Mutating a minibinder against a Salinibacter ruber glycosyltransferase

The binder, a 64-residue helical protein, covered a patch of helices, strand and loops on a Salinibacter ruber glycosyltransferase involved in cell wall biosynthesis. The patch combined nonpolar side chains, exposed backbone and charged residues. All structures here were predicted, and every verdict on binding came from scoring those models, not from measurement.

Target sequence: MAKEARKSLLLSDARIEVIPNGLDPETFRLRDTEGISSAMEIPEDHRVILFLASSTRQRRKGFDLLDEALSELRAERTTLVSIGGESPEFHAPQPHVHLGSMKSDLLLSVFYSLADVFVIPSRQDNLPNTVLESMACGTPVVGFKTGGIPDMVRPGETGWLAEGEDVRELRNALESALEDDAERRRRGKRCRTVVENEYTLDVQAAGYEKLYGDLLRRQENY

Starting binder: MDREELEKKLKERLEKYGGDDEDEDELEDDINFIFSSLGDELTEEDIEELVQIFLRIRKYRRKK

Predicted starting complex, target first:
């Protein structure tokens, strides 16, 4: 929590302000991933889907929906990489590499950079930092239109969104992301630009300065 | 840290966790190759996590 700024809602006389989360763009950025796929025995022609959750038994994080989507996925040559405390029991046919828990932001940035797609199949998620982290590393996002995810991910620009809990739409979004290399790379580059312009700690600080300035002007009017 | 310092720290941890010579050399080369550009940013905690990640991957592969 101390390593990243959080979007906060400040209640002031029934006024609600939304300040976007900020992150350090020097920590989360596109990293050189040469050789990592070989070291993990991922075939060089495979696309990598990244999934993060502390436990696959949390219905909120949607591993079951992802597993179901991947079971009938028509995109060939795909490997799933997962980060979290428990290795998922994955019934879909794709090769699967589980990295365990990961607290290092540096190492996270490397594996976000390795991934072709970051998938967040959450049934419920407020403003997940993992979306911003993936975007900062240039990795487009596939997820559900739930919680704060639609505020961060822009279909056609920075990723793909499916209707909440719609496995068929999730599968179609994953297939679209995996099958069009040029479009995927284009949206990934756009992800980094959006983060730099809208989601850095400097941008968050400017938002807080504006809010505090507005609150002080209200005091002066009393 | 430079490449020589990183290599030393990796060998120390791999020996701590009981790999054999051939596995240690292969794993060490993979880690060094992958993360040589990150040496200035790596902490002791990062090195520990990196070693644990690759030991987990290697152990998984051997079960196949």

Each candidate was made from the reference, the best design up to that point, and compared with it. Mutations always refer to the binder.

The first candidate carried K64R at the binder's C-terminus, where the lysine had no steady contact with the target. Predicted affinity was essentially unchanged, and the reference stayed. The arginine formed a salt bridge with target E41, but a charge pair on an exposed, probably mobile tail may be worth little.

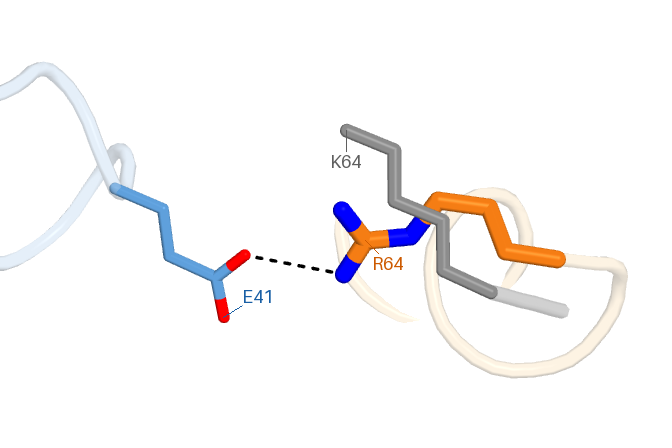
K64R and target E41, with the old side chain gray, the new one orange and target residues blue, as in all close-ups. These views use one predicted model apiece and draw its polar contacts as dashes; the description keeps to bonds found in a majority of the models.

Next came L42I+R56P. Binder L42, in a loop, had rested against target L106, while R56, in helix 3, lay along target L99 and G100 and hydrogen-bonded to the L99 backbone. The candidate was inferior by the score and was dropped. I42 still reached L106, but P56 made no steady contact, and binder I57 lost target L99. Proline cannot replace arginine's hydrogen bond and distorts helices, making it the likelier cause, though it was not tested alone.

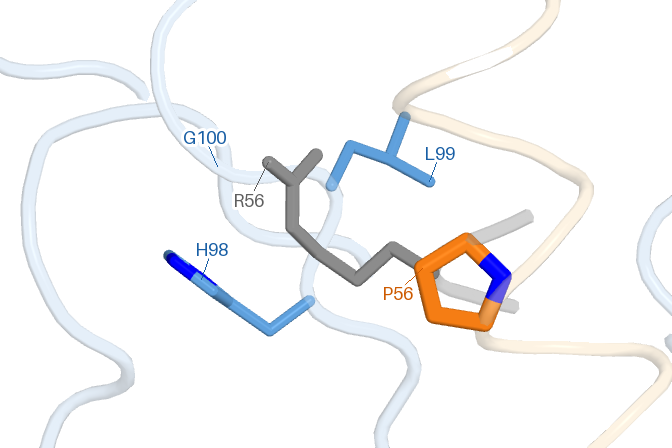
R56P with target H98, L99 and G100.

E49W replaced a helix 3 glutamate that lay against target M102, K103 and S104 and hydrogen-bonded to the backbone of the last two. Predicted affinity decreased sharply, and the mutation was discarded. The binder could no longer be placed with confidence. A carboxylate can accept hydrogen bonds from a loop's backbone amides, whereas tryptophan cannot and may also have been too bulky.

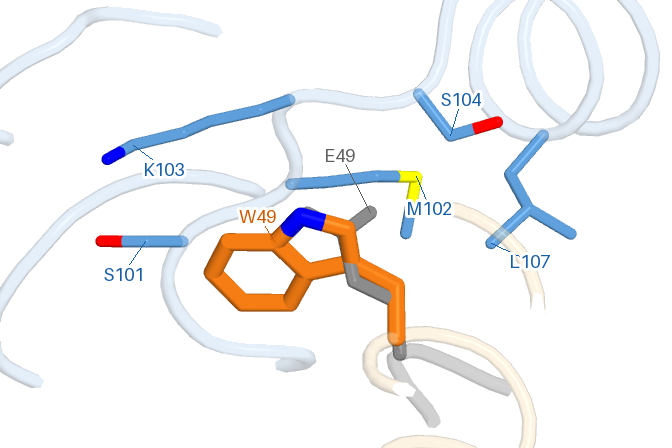
E49W with target S101, M102, K103, S104 and L107.

In S37L+Y60Q, the binder's loop serine had lacked a steady contact, and its helix 3 tyrosine had only grazed target H96. The candidate scored about level with the reference, which was retained. L37 met target I36, Q60 hydrogen-bonded to the target H98 backbone, and binder R56 also reached H98. However, binder I34 lost target G35 and I36, so gains and losses may have cancelled.

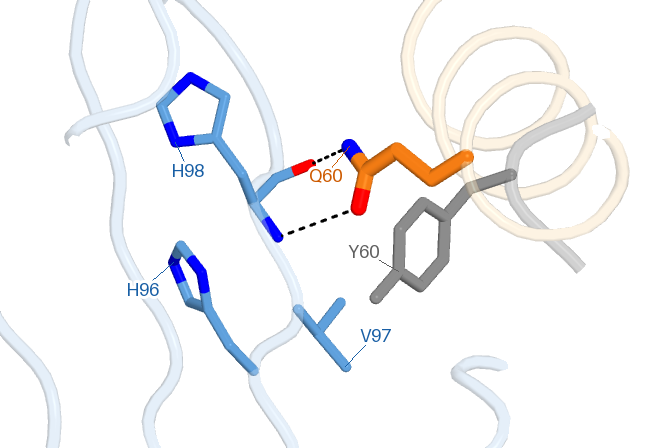
Y60Q with target H96, V97 and H98.

E41A changed the binder's own E41, a loop residue that formed salt bridges with target R29 and R31 and leaned on target L106. Predicted affinity decreased, so the glutamate stayed. Alanine barely reached L106 and offered the arginines no opposite charge, which suggests that this charge pairing helped hold the loop on the target.

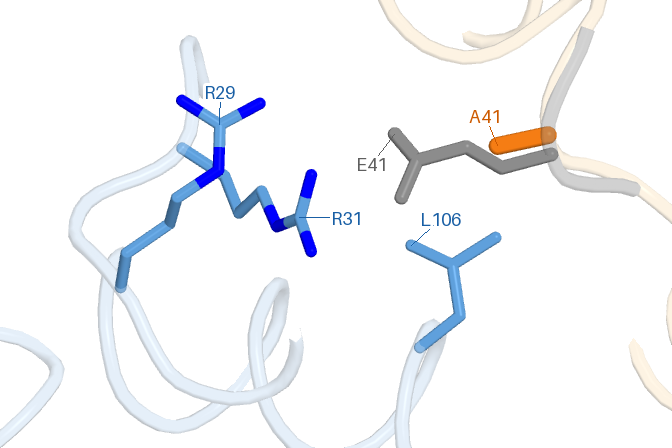
E41A with target R29, R31 and L106.

E41P+R56F replaced that same glutamate along with the binder arginine bonded to the target L99 backbone. This candidate was far inferior by the score and was set aside. Its model gave no reliable placement. Neither new side chain could supply the original polar interactions, a plausible explanation, although the two effects could not be separated.

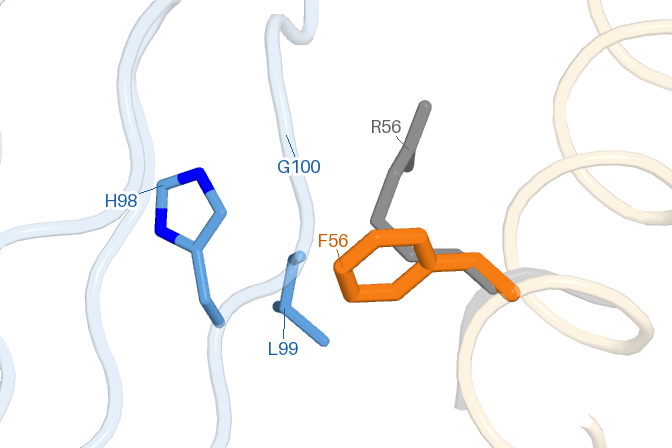
R56F, laid onto the earlier design's pose, with target H98, L99 and G100.

N32M+Y60Q paired a helix 2 position that had no steady target contact with the tyrosine that brushed target H96. Predicted affinity increased, and the candidate became the reference. M32 made no steady contact either, and Q60 only skimmed H96, so the contacts did not explain the gain. Neither mutation could be credited alone.

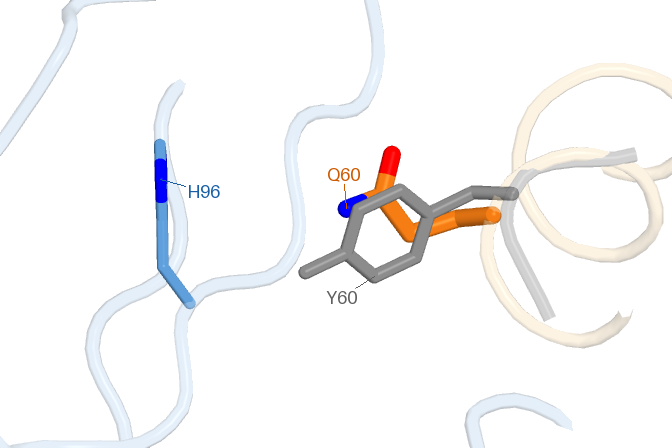
Y60Q with target H96.

E41W+L50F+I53Y+I57L altered the binder's arginine-pairing glutamate and a nonpolar stripe on helix 3. There, L50 had touched target L107, I53 target L99 and M102, and I57 target M40 and L99. A large decrease in predicted affinity followed, and none of the mutations was kept. No dependable binding arrangement emerged. Losing the charge while adding several aromatic rings may have both weakened and crowded the interface.

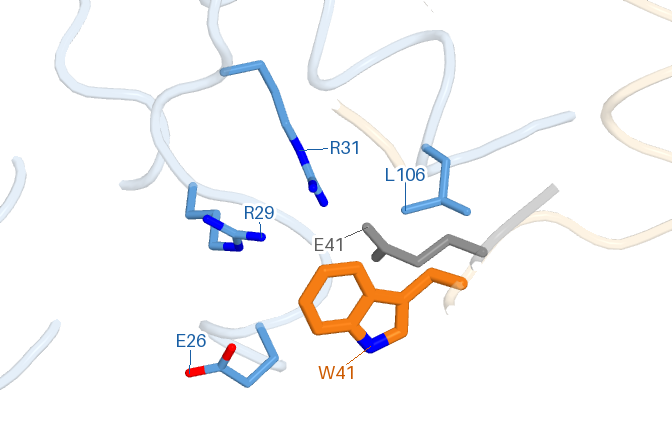
E41W with target E26, R29, R31 and L106.

D30Q exchanged a helix 2 aspartate lying against target A39. The score hardly moved, and the reference stood. Glutamine made only glancing contact with A39, suggesting that the negative charge mattered little here.

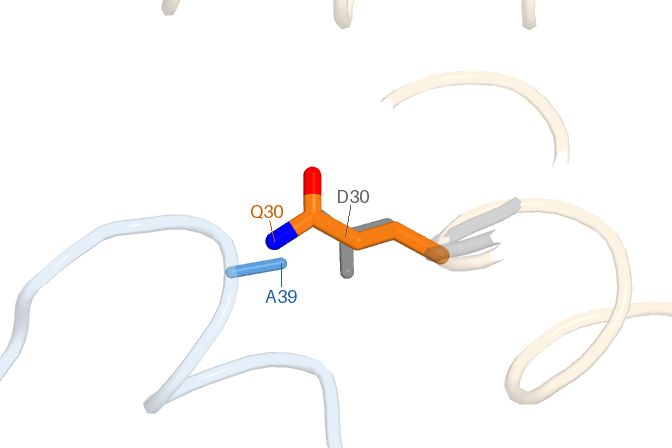
D30Q with target A39.

I57V removed one carbon from the helix 3 residue that sat against target M40 and L99. The candidate was superior by the score and took over as the reference. Valine kept M40 and touched target V97 in place of L99. Binder F54 gained target M40 and Q60 gained target H98, while L38 slipped from target L106. The smaller side chain may have let helix 3 settle more snugly between the target's helix and strand.

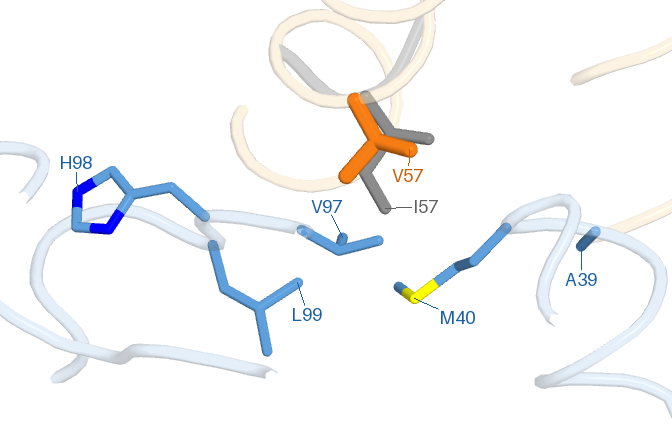
I57V with target A39, M40, V97, H98 and L99.

F54R+K64R changed the helix 3 phenylalanine now resting on target M40 and the terminal lysine, which just brushed target H96. Predicted affinity decreased, and the pair was dropped. R54 hydrogen-bonded to the target A39 backbone and formed a salt bridge with target E41, while R64 had no steady partner. Despite some new packing elsewhere, binder F35, L50 and V57 lost target V110, L107 and V97, respectively. The polar gains probably did not repay the disturbed nonpolar fit.

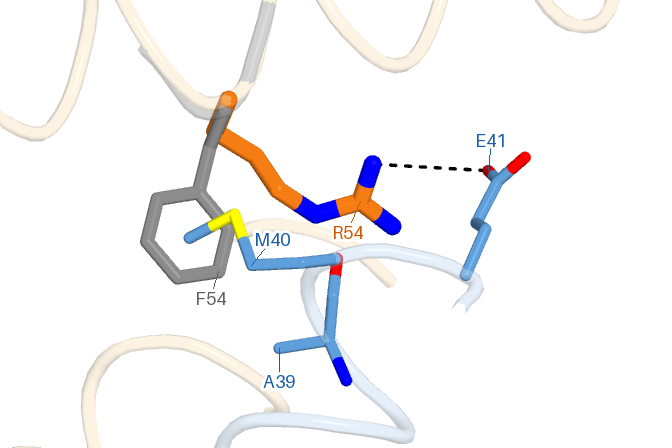
F54R with target A39, M40 and E41.

L42M+E49M replaced the binder leucine on target L106 and the glutamate bonded to the backbone of target K103 and S104. By the score it was inferior, leaving the reference in place. M42 barely met L106. M49 lay against target M102, K103, S104 and L107 but made neither hydrogen bond. Broader packing seemed a poor substitute for those bonds, though the looser contact at position 42 could also have contributed.

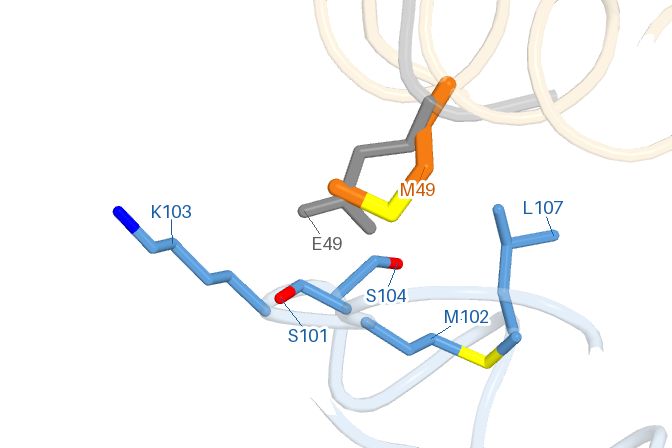
E49M with target S101, M102, K103, S104 and L107.

L38M+E49D changed the same glutamate, together with a binder loop leucine that lightly touched target R31, L106 and V110. Predicted affinity held about steady, and the candidate was not adopted. M38 settled against target V110, and D49 lost target M102 but kept the backbone hydrogen bonds to K103 and S104. Taken with the tryptophan and methionine results, this suggested that the carboxylate mattered more than side-chain length.

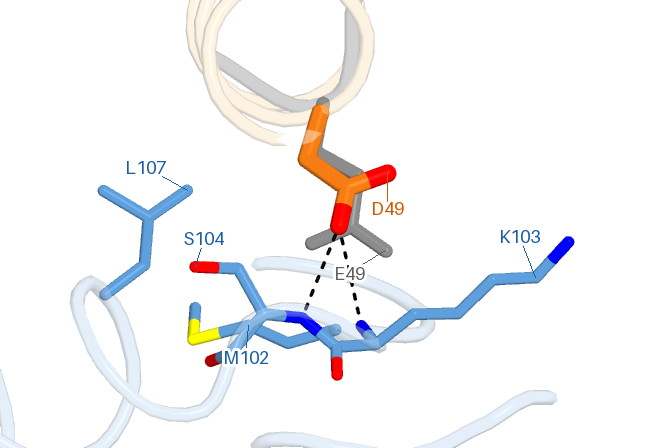
E49D with target M102, K103, S104 and L107.

F54R was then made alone, replacing the ring that lay on target M40. The candidate was inferior by the score, so phenylalanine remained. Arginine again bonded to the target A39 backbone and paired with target E41, and binder F35 again lost target V110, amid other packing shifts. With the mutation isolated, the likely lesson was that nonpolar contact with M40 outweighed new polar bonds, which must compete with water.

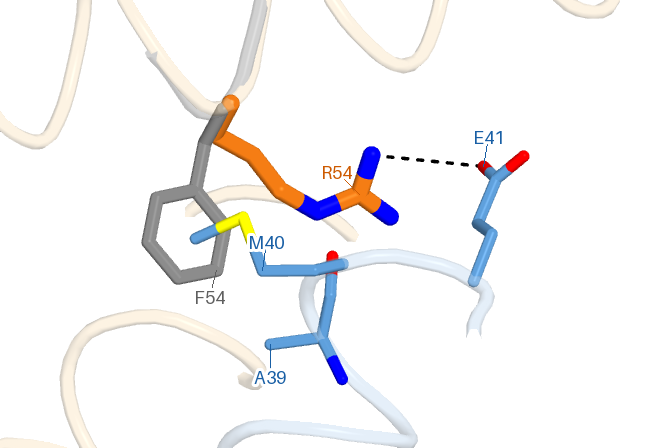
F54R with target A39, M40 and E41.

G19L+D25E+D30Q+R61I combined changes across the binder. Loop G19 and helix 2 D25 had no steady target contact, and D30 lay against target A39. R61, in helix 3, hydrogen-bonded to the A39 backbone and formed a salt bridge with target E41. Predicted affinity increased, making this the new reference. L19 and E25 stayed off the target, Q30 kept A39, and I61 packed against target M40 and E41. Extra nonpolar cover for M40 may have helped, and D30Q had been neutral on an earlier reference, but no single mutation could be credited.

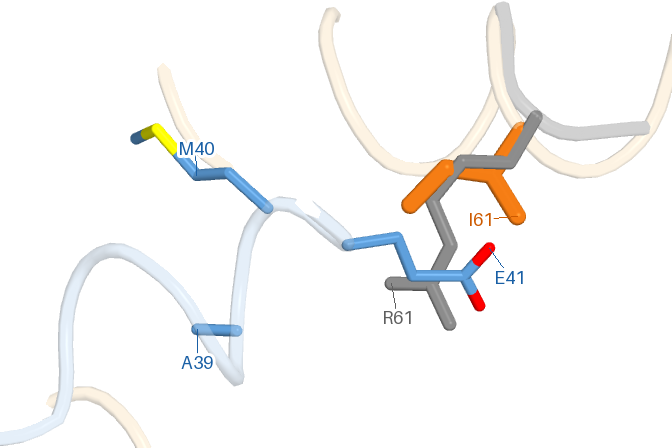
R61I with target A39, M40 and E41.

That candidate was the best overall, carrying G19L+D25E+D30Q+N32M+I57V+Y60Q+R61I. It was far superior to the starting binder by the score, and its interface was predicted with confidence.

Final binder: MDREELEKKLKERLEKYGLDDEDEEELEDQIMFIFSSLGDELTEEDIEELVQIFLRVRKQIRKK

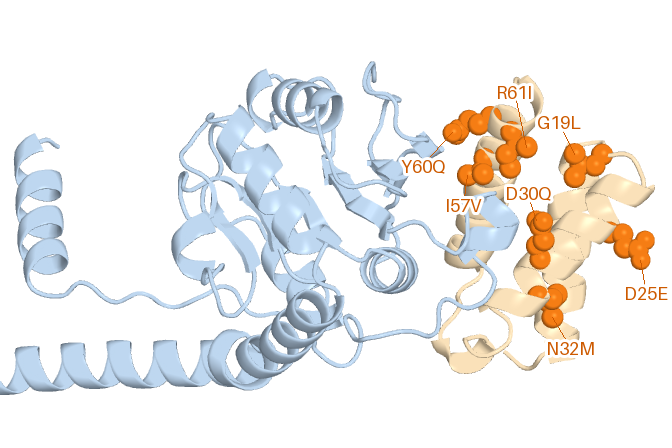
The whole final complex, with the target pale blue, the binder pale orange and side chains that differ from the start as orange spheres.

The predictions favored a binder with a nonpolar face and well-placed polar anchors. Binder F54, a compact V57 and I61 covered target M40, and I53 met target L99 and M102. Binder F35, L42 and L50 covered target L106, L107 and V110, while F33 and I34 lay near target G35. Among the anchors, the models favored an acid at binder position 41 facing target R29 and R31, and a carboxylate at 49 for the K103 and S104 backbone. The best design also kept binder R56 bonded to the target L99 backbone and D46 to target S104, with Q60 reaching the H98 backbone.

The predictions disfavored removing either acid at 41 or 49 and trading F54 for arginine. Proline or phenylalanine at 56 and larger rings at 50 and 53 also looked unfavorable, though these were tried only in combinations. New salt bridges to target E41 brought no predicted gain, and nonpolar packing around target M40 appeared the better use of that edge.